Side-chain replacements in a nanobody against an Aeropyrum C2H2-type domain-containing protein

The surface that the binder covers has three parts: a helical stretch with an aspartate and exposed leucines, a loop carrying valine, proline and phenylalanine, and a helix where a leucine sits among arginines. It belongs to a C2H2-type domain-containing protein from Aeropyrum, and the sequence shown may be one domain of that protein. The binder is a 121-residue nanobody.

Target sequence: MAGSSIAARVARMAAFGEGLEEGDLSPHLAYAAAQVADLLKWETGVCPFCGRRLQSRRGYYIHLVRVHSGDIARLVDRVAERGASRRGL

Starting nanobody: EVQLVESGGGLVQAGGSLRLSCAASGRIDDFSVIGWFRQAPGKERTFVARIRWGSGSTYYADSVKGRFTISRDNAKNTVYLQMNSLKPEDTAIYYCAAGDVGLSERSFEYWGQGTQVTVSS

Backbone model:
């Protein structure tokens, strides 16, 4: 199992404001992942996917990775598709 | 690629009830989220409630929890907001919005035109 999945990278950026690790991501996918991280960024302590209130940035990170990895991956794909459609691809 | 049309707004006395409808057309799938925001005069637009289309999972702002109910009718591609125990503070333009995630305005890509709700004291 990869420990640095795109979902884990997005969750880390969202929870802690750390830069996205882009090494093996295409530029298009990296851009979409960064956009998703911004949508999910820690602000109020409430998970935007399910409404659960988390008490810390670390708790939020763990919650995103363990509960919403599939949702994050799907959201990245959808954001990437929208970017392609807007460019006429 | 999603169009949203709100209806059901109007004038109602405090303590009364009103039901808003949001008719959706275009691409809505199980991952889609449809929700309601409201904007009172001179205020920022704020989150009210949302429902995930596939699961029916709901989430409410604290200010409306227990008074408002969001629901959906898949056959009609329509989302409803049942608003009970209305207060003058609920007076606002109510907007239907669609997106993939979220509770904040920026996570919703598609927006309806809004419908006015006025609650008199």
């Amino acid at each position: 199992m990869a420990g640095s999945s795109i979902a884990a990278r997005v969750a880390r950026m969202a929870a802690f404001g750390e830069g996205l690790e882009e090494g093996d991501l295409s530029p298009h996918l990296a851009y979409a992942a960064a956009q998703v991280a911004d949508l999910l960024k820690w602000e109020t302590g409430v998970c935007p996917f399910c409404g659960r209130r988390l008490q810390s940035r670390r708790g939020y990170y763990i919650h995103l990775v363990r509960v919403h990895s599939g949702d994050i991956a799907r959201l990245v794909d959808r954001v990437a598709e929208r970017g392609a459609s807007r460019r006429g691809l | 690629e999603v169009q949203l049309v709100e209806s059901g707004g109007g004038l109602v006395q405090a303590g009364g009830s009103l039901r808003l409808s949001c008719a959706a057309s275009g691409r809505i799938d199980d991952f889609s989220v449809i929700g309601w925001f409201r904007q009172a005069p001179g205020k920022e637009r704020t989150f009210v409630a949302r429902i995930r289309w596939g699961s029916g999972s709901t989430y409410y702002a604290d200010s409306v929890k227990g008074r408002f109910t969001i629901s959906r009718d898949n056959a009609k591609n329509t989302v409803y907001l049942q608003m009970n125990s209305l207060k003058p503070e609920d007076t606002a333009i109510y907007y239907c919005a669609a997106g993939d995630v979220g509770l904040s305005e920026r996570s919703f890509e598609y927006w309806g035109q809004g419908t006015q709700v006025t609650v008199s004291s």

All structures and binding effects here are computed estimates, and none has been confirmed by experiment. Numbering runs sequentially along each chain and follows no antibody scheme. Every replacement is in the nanobody, whose binding loops are CDR1, CDR2 and CDR3. Each trial is made on the running best, initially the starting design.

Trial 1 looks at D100N with V101M, both in CDR3. Predicted call: greatly reduces binding. In the running best, D100 forms salt bridges with target R78 and R82, while V101 rests against the target's nonpolar P48, F49 and L75. The variant has no reliable docked position. It removes a charge and lengthens a packed side chain at once, so this trial cannot separate the two effects.

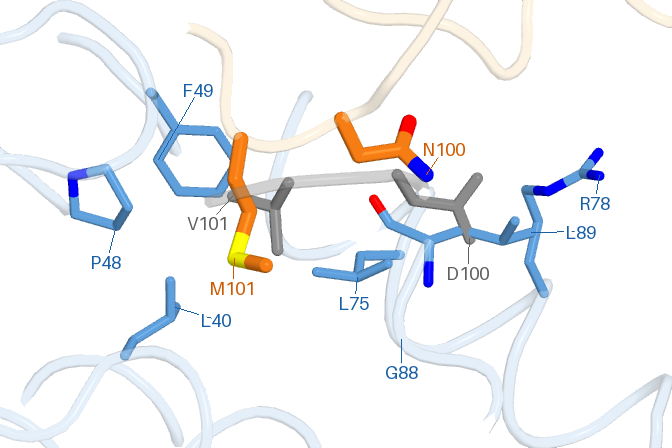
V101M and D100N near target P48, F49, L75 and R78, with old side chains gray, new ones orange and target residues blue. The close-ups each come from a single predicted structure, whose polar contacts are dashed; the discussion ignores those that don't recur across predictions.

In trial 2, the F31G and L103A variant, set against the running best, is predicted to be a much weaker binder. F31 in CDR1 normally lies on the target helix at D71, R74, L75 and R78, and L103 in CDR3 covers target V46 and P48. The variant finds no settled placement. Both replacements strip away nonpolar surface, a plausible cause, though their shares are unknown.

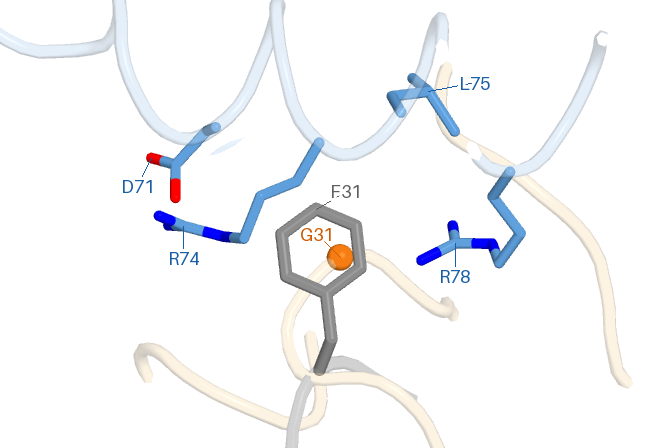
F31G beside target D71, R74, L75 and R78.

Trial 3 pairs D30Q with R106E. Computationally, this binder fares far worse than the running best. D30 in CDR1 had a salt bridge with target R74. R106 in CDR3 had one with target D38, and also hydrogen-bonded to its backbone and leaned on L39. The new contacts cannot be modelled with confidence. Glutamate might suit the target's nearby K41, but it would face a like charge in D38, while glutamine cannot keep the ion pair with R74.

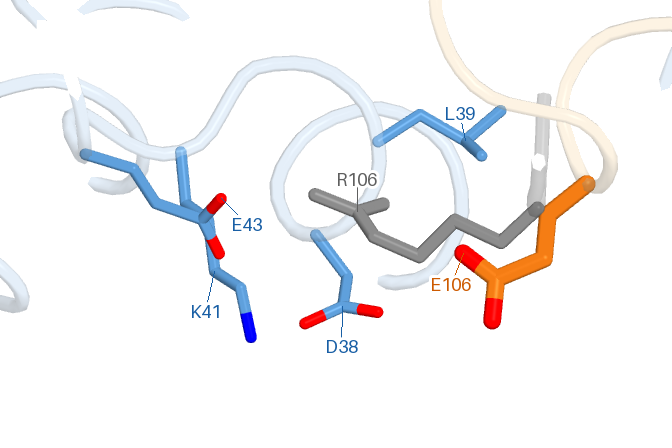
R106E among target D38, L39, K41 and E43.

The trial 4 variant, R50H with D100E, is expected to bind far less tightly than the running best. R50 in CDR2 donates a hydrogen bond to the backbone of target F49, which the shorter histidine may not reach. D100E keeps the charge facing target R78 and R82 but moves it outward. No dependable complex emerges, so either explanation remains conjecture.

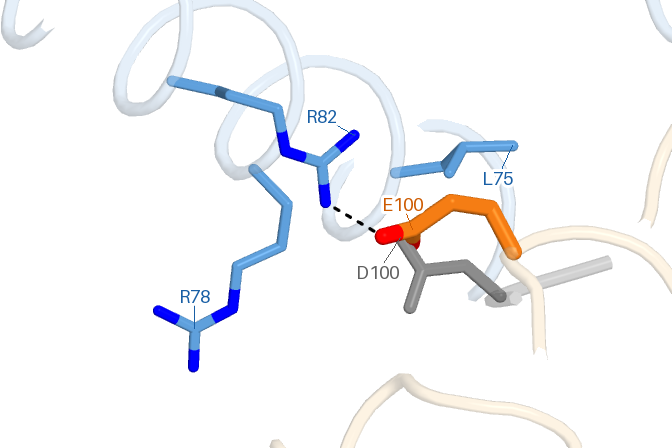
D100E beside target L75, R78 and R82.

Trial 5 takes V101M alone, and with it the binder is predicted to hold the target much more loosely. The packing of valine against target P48, F49 and L75 gives way to an uncertain docking. Methionine is also nonpolar, so the likely problem is shape: a long, flexible chain in a space that fits a short, branched one. This replacement would be enough to account for trial 1.

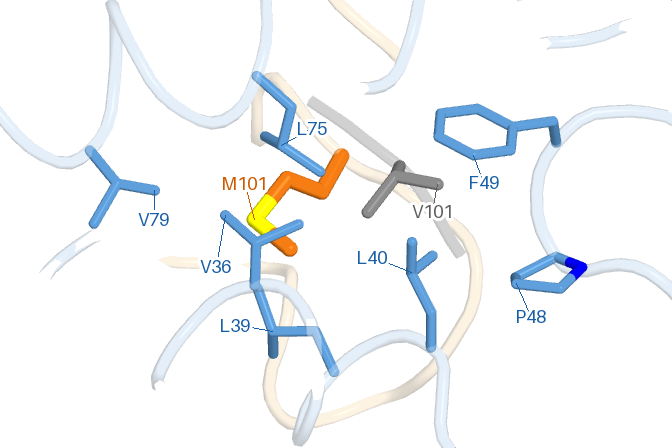
V101M laid onto the earlier design's pose, near target L40, P48, F49 and L75.

In trial 6, the predicted effect of F31I on binding, judged against the running best, is a large reduction. Phenylalanine spans target D71, R74, L75 and R78, whereas the isoleucine variant cannot be placed reliably. A flat ring can lie along arginine side chains as well as against leucine, and a branched aliphatic group probably cannot cover the same surface.

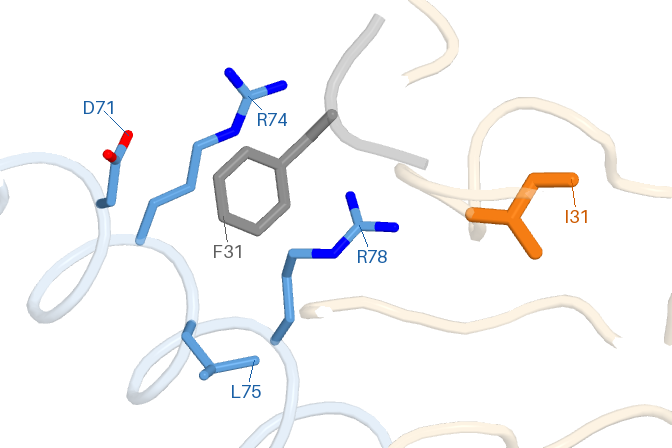
F31I laid onto the earlier design's pose, beside target D71, R74, L75 and R78.

Trial 7 looks at S107Q in CDR3. Predicted call: enhances binding. Serine only grazes target L39. Glutamine packs against that residue and hydrogen-bonds to its backbone, and binder V101 picks up contact with target L40. The longer side chain seems to bridge a gap that serine leaves open. S107Q joins the running best.

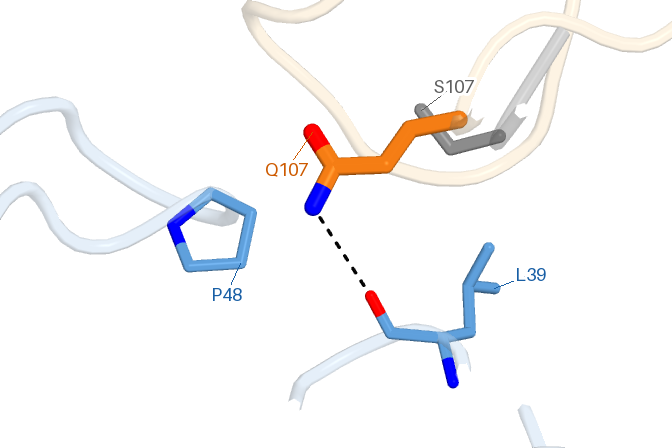
S107Q near target L39 and P48.

In trial 8, the L103G and E109K variant is a much weaker binder than the running best in the prediction. L103 had covered target V46 and P48, and E109 in CDR3 had salt bridges with target R82 and R86. No convincing arrangement takes their place. Glycine leaves the loop uncovered and lysine brings positive charge toward arginines, so either could be responsible.

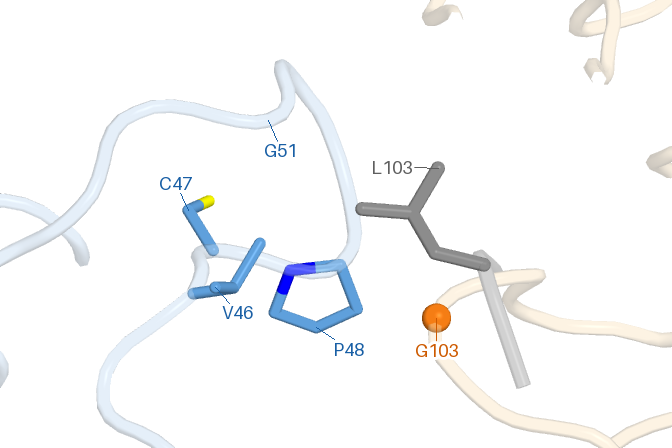
L103G beside target V46, C47, P48 and G51.

Trial 9 introduces F31V. Computationally, the binder carrying it compares very unfavorably with the running best. The ring's contacts along the target helix from D71 to R78 have no trustworthy counterpart in the variant. Valine is smaller still than isoleucine, and the two results together suggest that nonpolar character alone is not enough here.

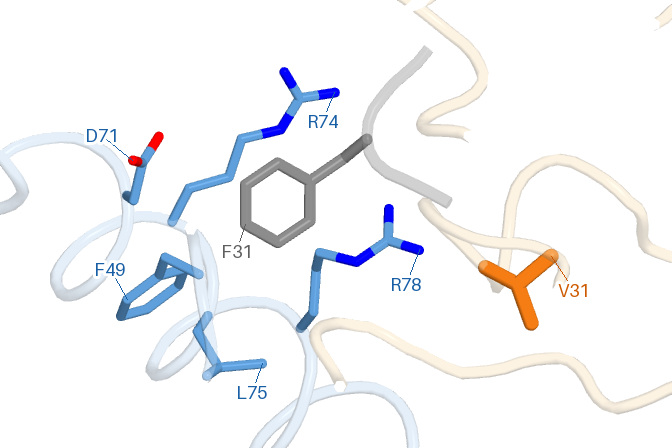
F31V laid onto the earlier design's pose, near target D71, R74, L75 and R78.

The trial 10 variant, R50K with L103R, is expected to bind far less tightly than the running best. Lysine keeps the charge of R50 but lacks the guanidinium group that can donate to the backbone of target F49. Arginine at 103 puts a charge where leucine met target V46 and P48. Both are plausible costs, but the docking is too uncertain to distinguish them.

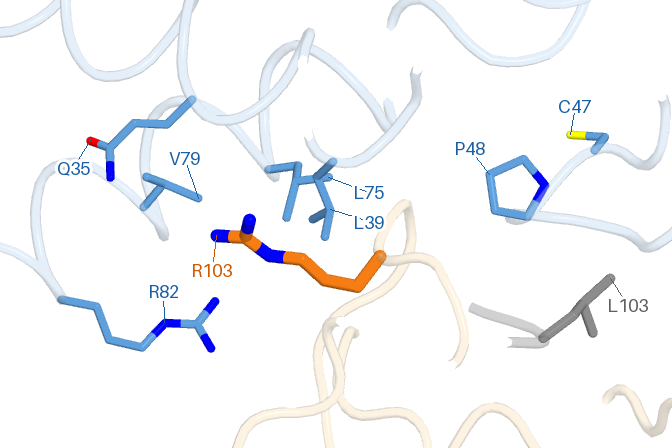
L103R laid onto the earlier design's pose, near target L39, C47, P48 and L75.

Trial 11 combines L103F with Y110D in CDR3, and with them the binder is predicted to hold the target more tightly. F103 keeps the leucine's contacts with target V46 and P48 and extends to G51. Position 110 has no steady contact before or after. Binder R50 gains a hydrogen bond to the backbone of target P48, and binder R52 gains one to that of F49, while binder D100 stops packing on target R78. Better seating on the loop is a reasonable inference, although neither replacement is tested alone. Both enter the running best.

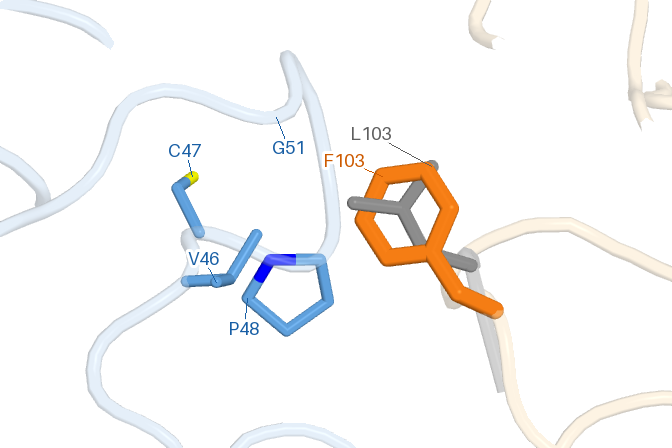
L103F beside target V46, C47, P48 and G51.

In trial 12, the computed effect of F31H with D100N on binding is a large reduction from the running best. Histidine touches only target R74, giving up D71, L75 and R78. N100 stays on target L75 and trades the salt bridges with R78 and R82 for a hydrogen bond to R78. Binder D30 also loses its salt bridge with target R74. The smaller, more polar ring appears to cover the helix poorly, but its effect is not isolated.

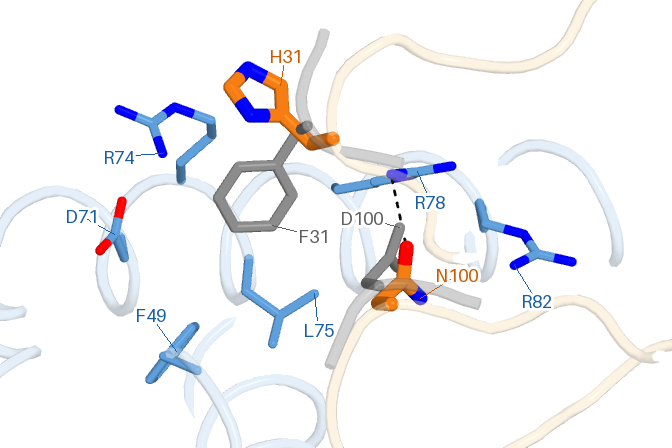
F31H and D100N near target D71, R74, L75, R78 and R82.

Trial 13 looks at G102E in CDR3. Predicted call: greatly reduces binding. G102 makes a backbone-to-backbone hydrogen bond with target P48, and the glutamate variant has no well-defined bound position. Such a bond needs the two chains close together, so there is probably little room for a large, charged side chain.

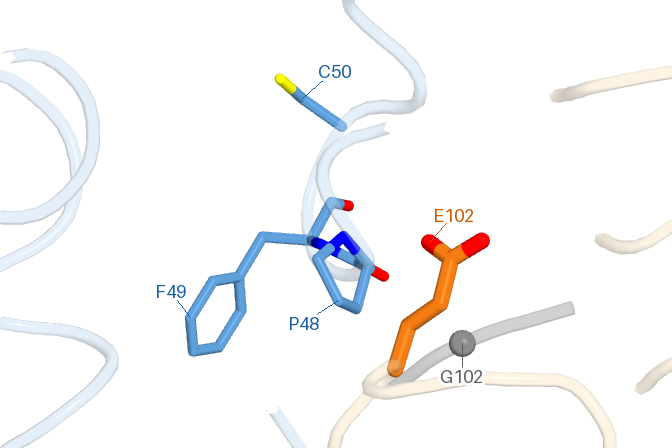
G102E laid onto the earlier design's pose, beside target P48, F49 and C50.

In trial 14, the S32A and G102E variant, set against the running best, is again predicted to be a much weaker binder. S32 in CDR1 only brushes target R78, while G102 holds the backbone bond to target P48. The docking is unresolved. G102E suffices for such a loss on its own, so little can be learned about alanine beyond its failure to compensate.

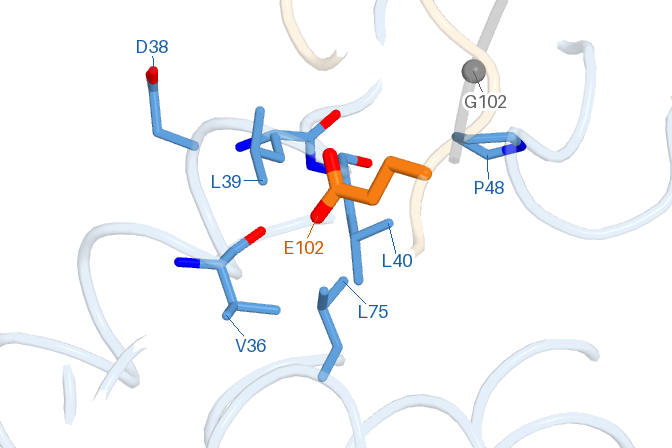
G102E laid onto the earlier design's pose, near target L39, L40, P48 and L75.

Trial 15 pairs F31L with R52P. Computationally, this binder compares very unfavorably with the running best. Leucine still touches target D71, R74 and R78 and reaches F49, but loses L75. Proline in CDR2 cannot supply the hydrogen bond from R52 to the backbone of target F49. The whole binder shifts, R50 loses its bonds to the target loop, and its neighbor in CDR2, Y59, leaves target G51. The damage seems to spread well beyond the two replaced residues.

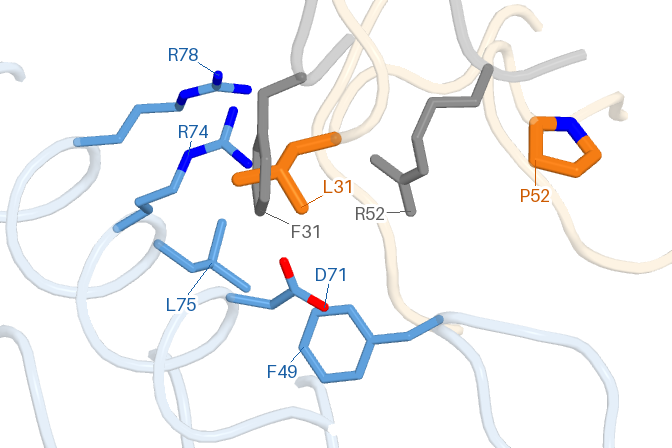
F31L and R52P near target F49, D71, R74, L75 and R78.

The trial 16 variant, S32T with F103Q, is expected to bind far less tightly than the running best. T32 turns a glancing contact with target R78 into a hydrogen bond, and Q103 bonds to the backbone of target C47. However, the ring's packing on target V46, P48 and G51 disappears, binder R50 loses its bond to P48, and binder V101 leaves target L75. The new polar contacts apparently do not repay these losses.

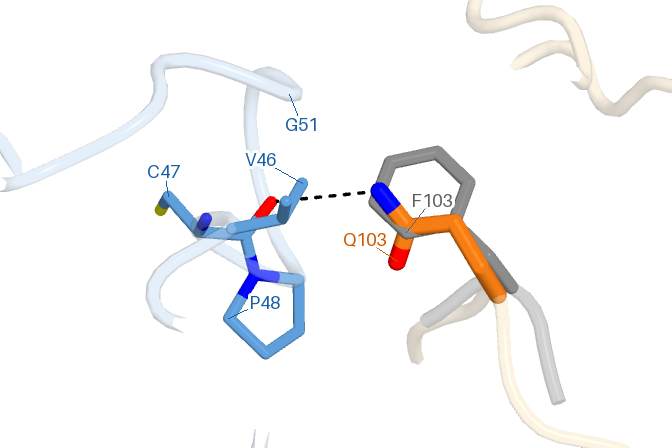
F103Q beside target V46, C47, P48 and G51.

Trial 17 combines D100N with E109P, and with them the binder is predicted to hold the target more tightly. N100 stays against target L75 and P109 against target R82, but the salt bridges of both former acids are gone. Binder R27 in CDR1 now pairs with target E81, at the price of approaching R78, and binder F31 gains contact with target F49. Proline may steady CDR3, though the contacts do not clearly explain the gain. Both replacements are kept. The charge at 100 is dispensable in this setting, which points toward F31H as the main problem in trial 12.

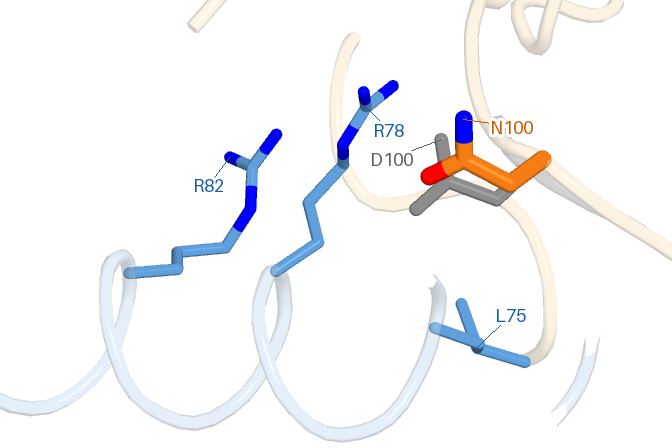
D100N beside target L75, R78 and R82.

In trial 18, the predicted effect of R50M on binding, judged against the running best, is a reduction. Arginine hydrogen-bonds to the backbone of target P48 and F49, whereas methionine has no side-chain donor and makes no lasting contact. Binder Y59 gains packing and a backbone hydrogen bond at target C50, and binder R27 packs on target R78, but binder V101 loses target L40. These adjustments seem insufficient to replace the arginine's hold on the loop.

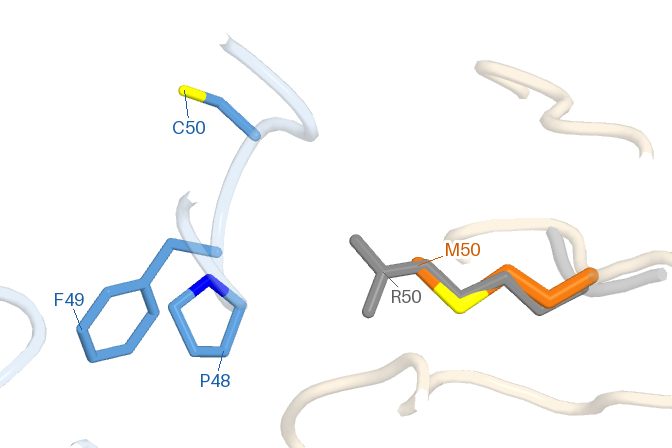
R50M beside target P48, F49 and C50.

Trial 19 looks at F31N with R50S. Predicted call: greatly reduces binding. F31 had packed on target F49, D71, R74 and L75, and R50 had bonded to the target loop's backbone. Neither short polar replacement keeps a steady contact, and binder D29 and D30 lose their salt bridges with target R74. As in trial 12, this suggests that the phenylalanine helps hold the acids of CDR1 in place.

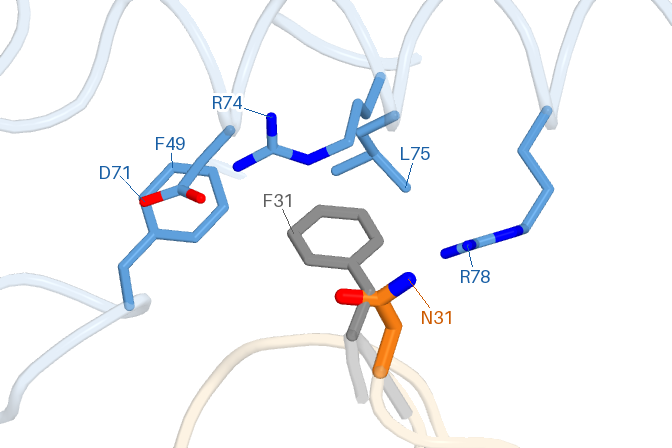
F31N near target F49, D71, R74, L75 and R78.

The overall best is the design from trial 17, carrying D100N, L103F, S107Q, E109P and Y110D. It is predicted to bind far better than the starting nanobody, and its interface is modelled with confidence. In this model, binder D110 forms a salt bridge with target R82.

Final nanobody: EVQLVESGGGLVQAGGSLRLSCAASGRIDDFSVIGWFRQAPGKERTFVARIRWGSGSTYYADSVKGRFTISRDNAKNTVYLQMNSLKPEDTAIYYCAAGNVGFSERQFPDWGQGTQVTVSS

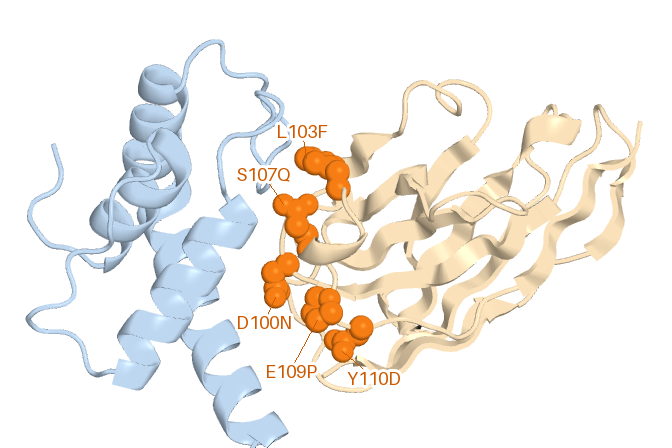
The whole final complex, with the target pale blue, the binder pale orange and the side chains that differ from the start as orange spheres.

The predictions favor a nonpolar center with closely fitted shapes. Binder position 31 does best as phenylalanine, lying across target F49, D71, R74 and L75, and every variant that replaces it fares much worse. Position 101 suits a compact valine among target L40, P48, F49 and L75. Position 103 favors a large nonpolar group over target V46 and P48, with phenylalanine in the best design. The target loop also offers its backbone, which is met by the binder's G102, R50 and R52.

Around this center, the predictions favor glutamine at 107 reaching target L39. The best design keeps binder R106 opposite target D38, and binder D29 and D30 facing the target's arginine-rich helix, although these are not tested singly. Not every salt bridge is needed, since asparagine at 100 with proline at 109 is preferred to the two acids. The changes to avoid, on these predictions, are removing the ring at 31, methionine at 101, glutamate at 102 and giving up arginine at 50. Small or polar residues at 103 and charge reversals at 106 or 109 also look unpromising, though they appear only alongside other replacements.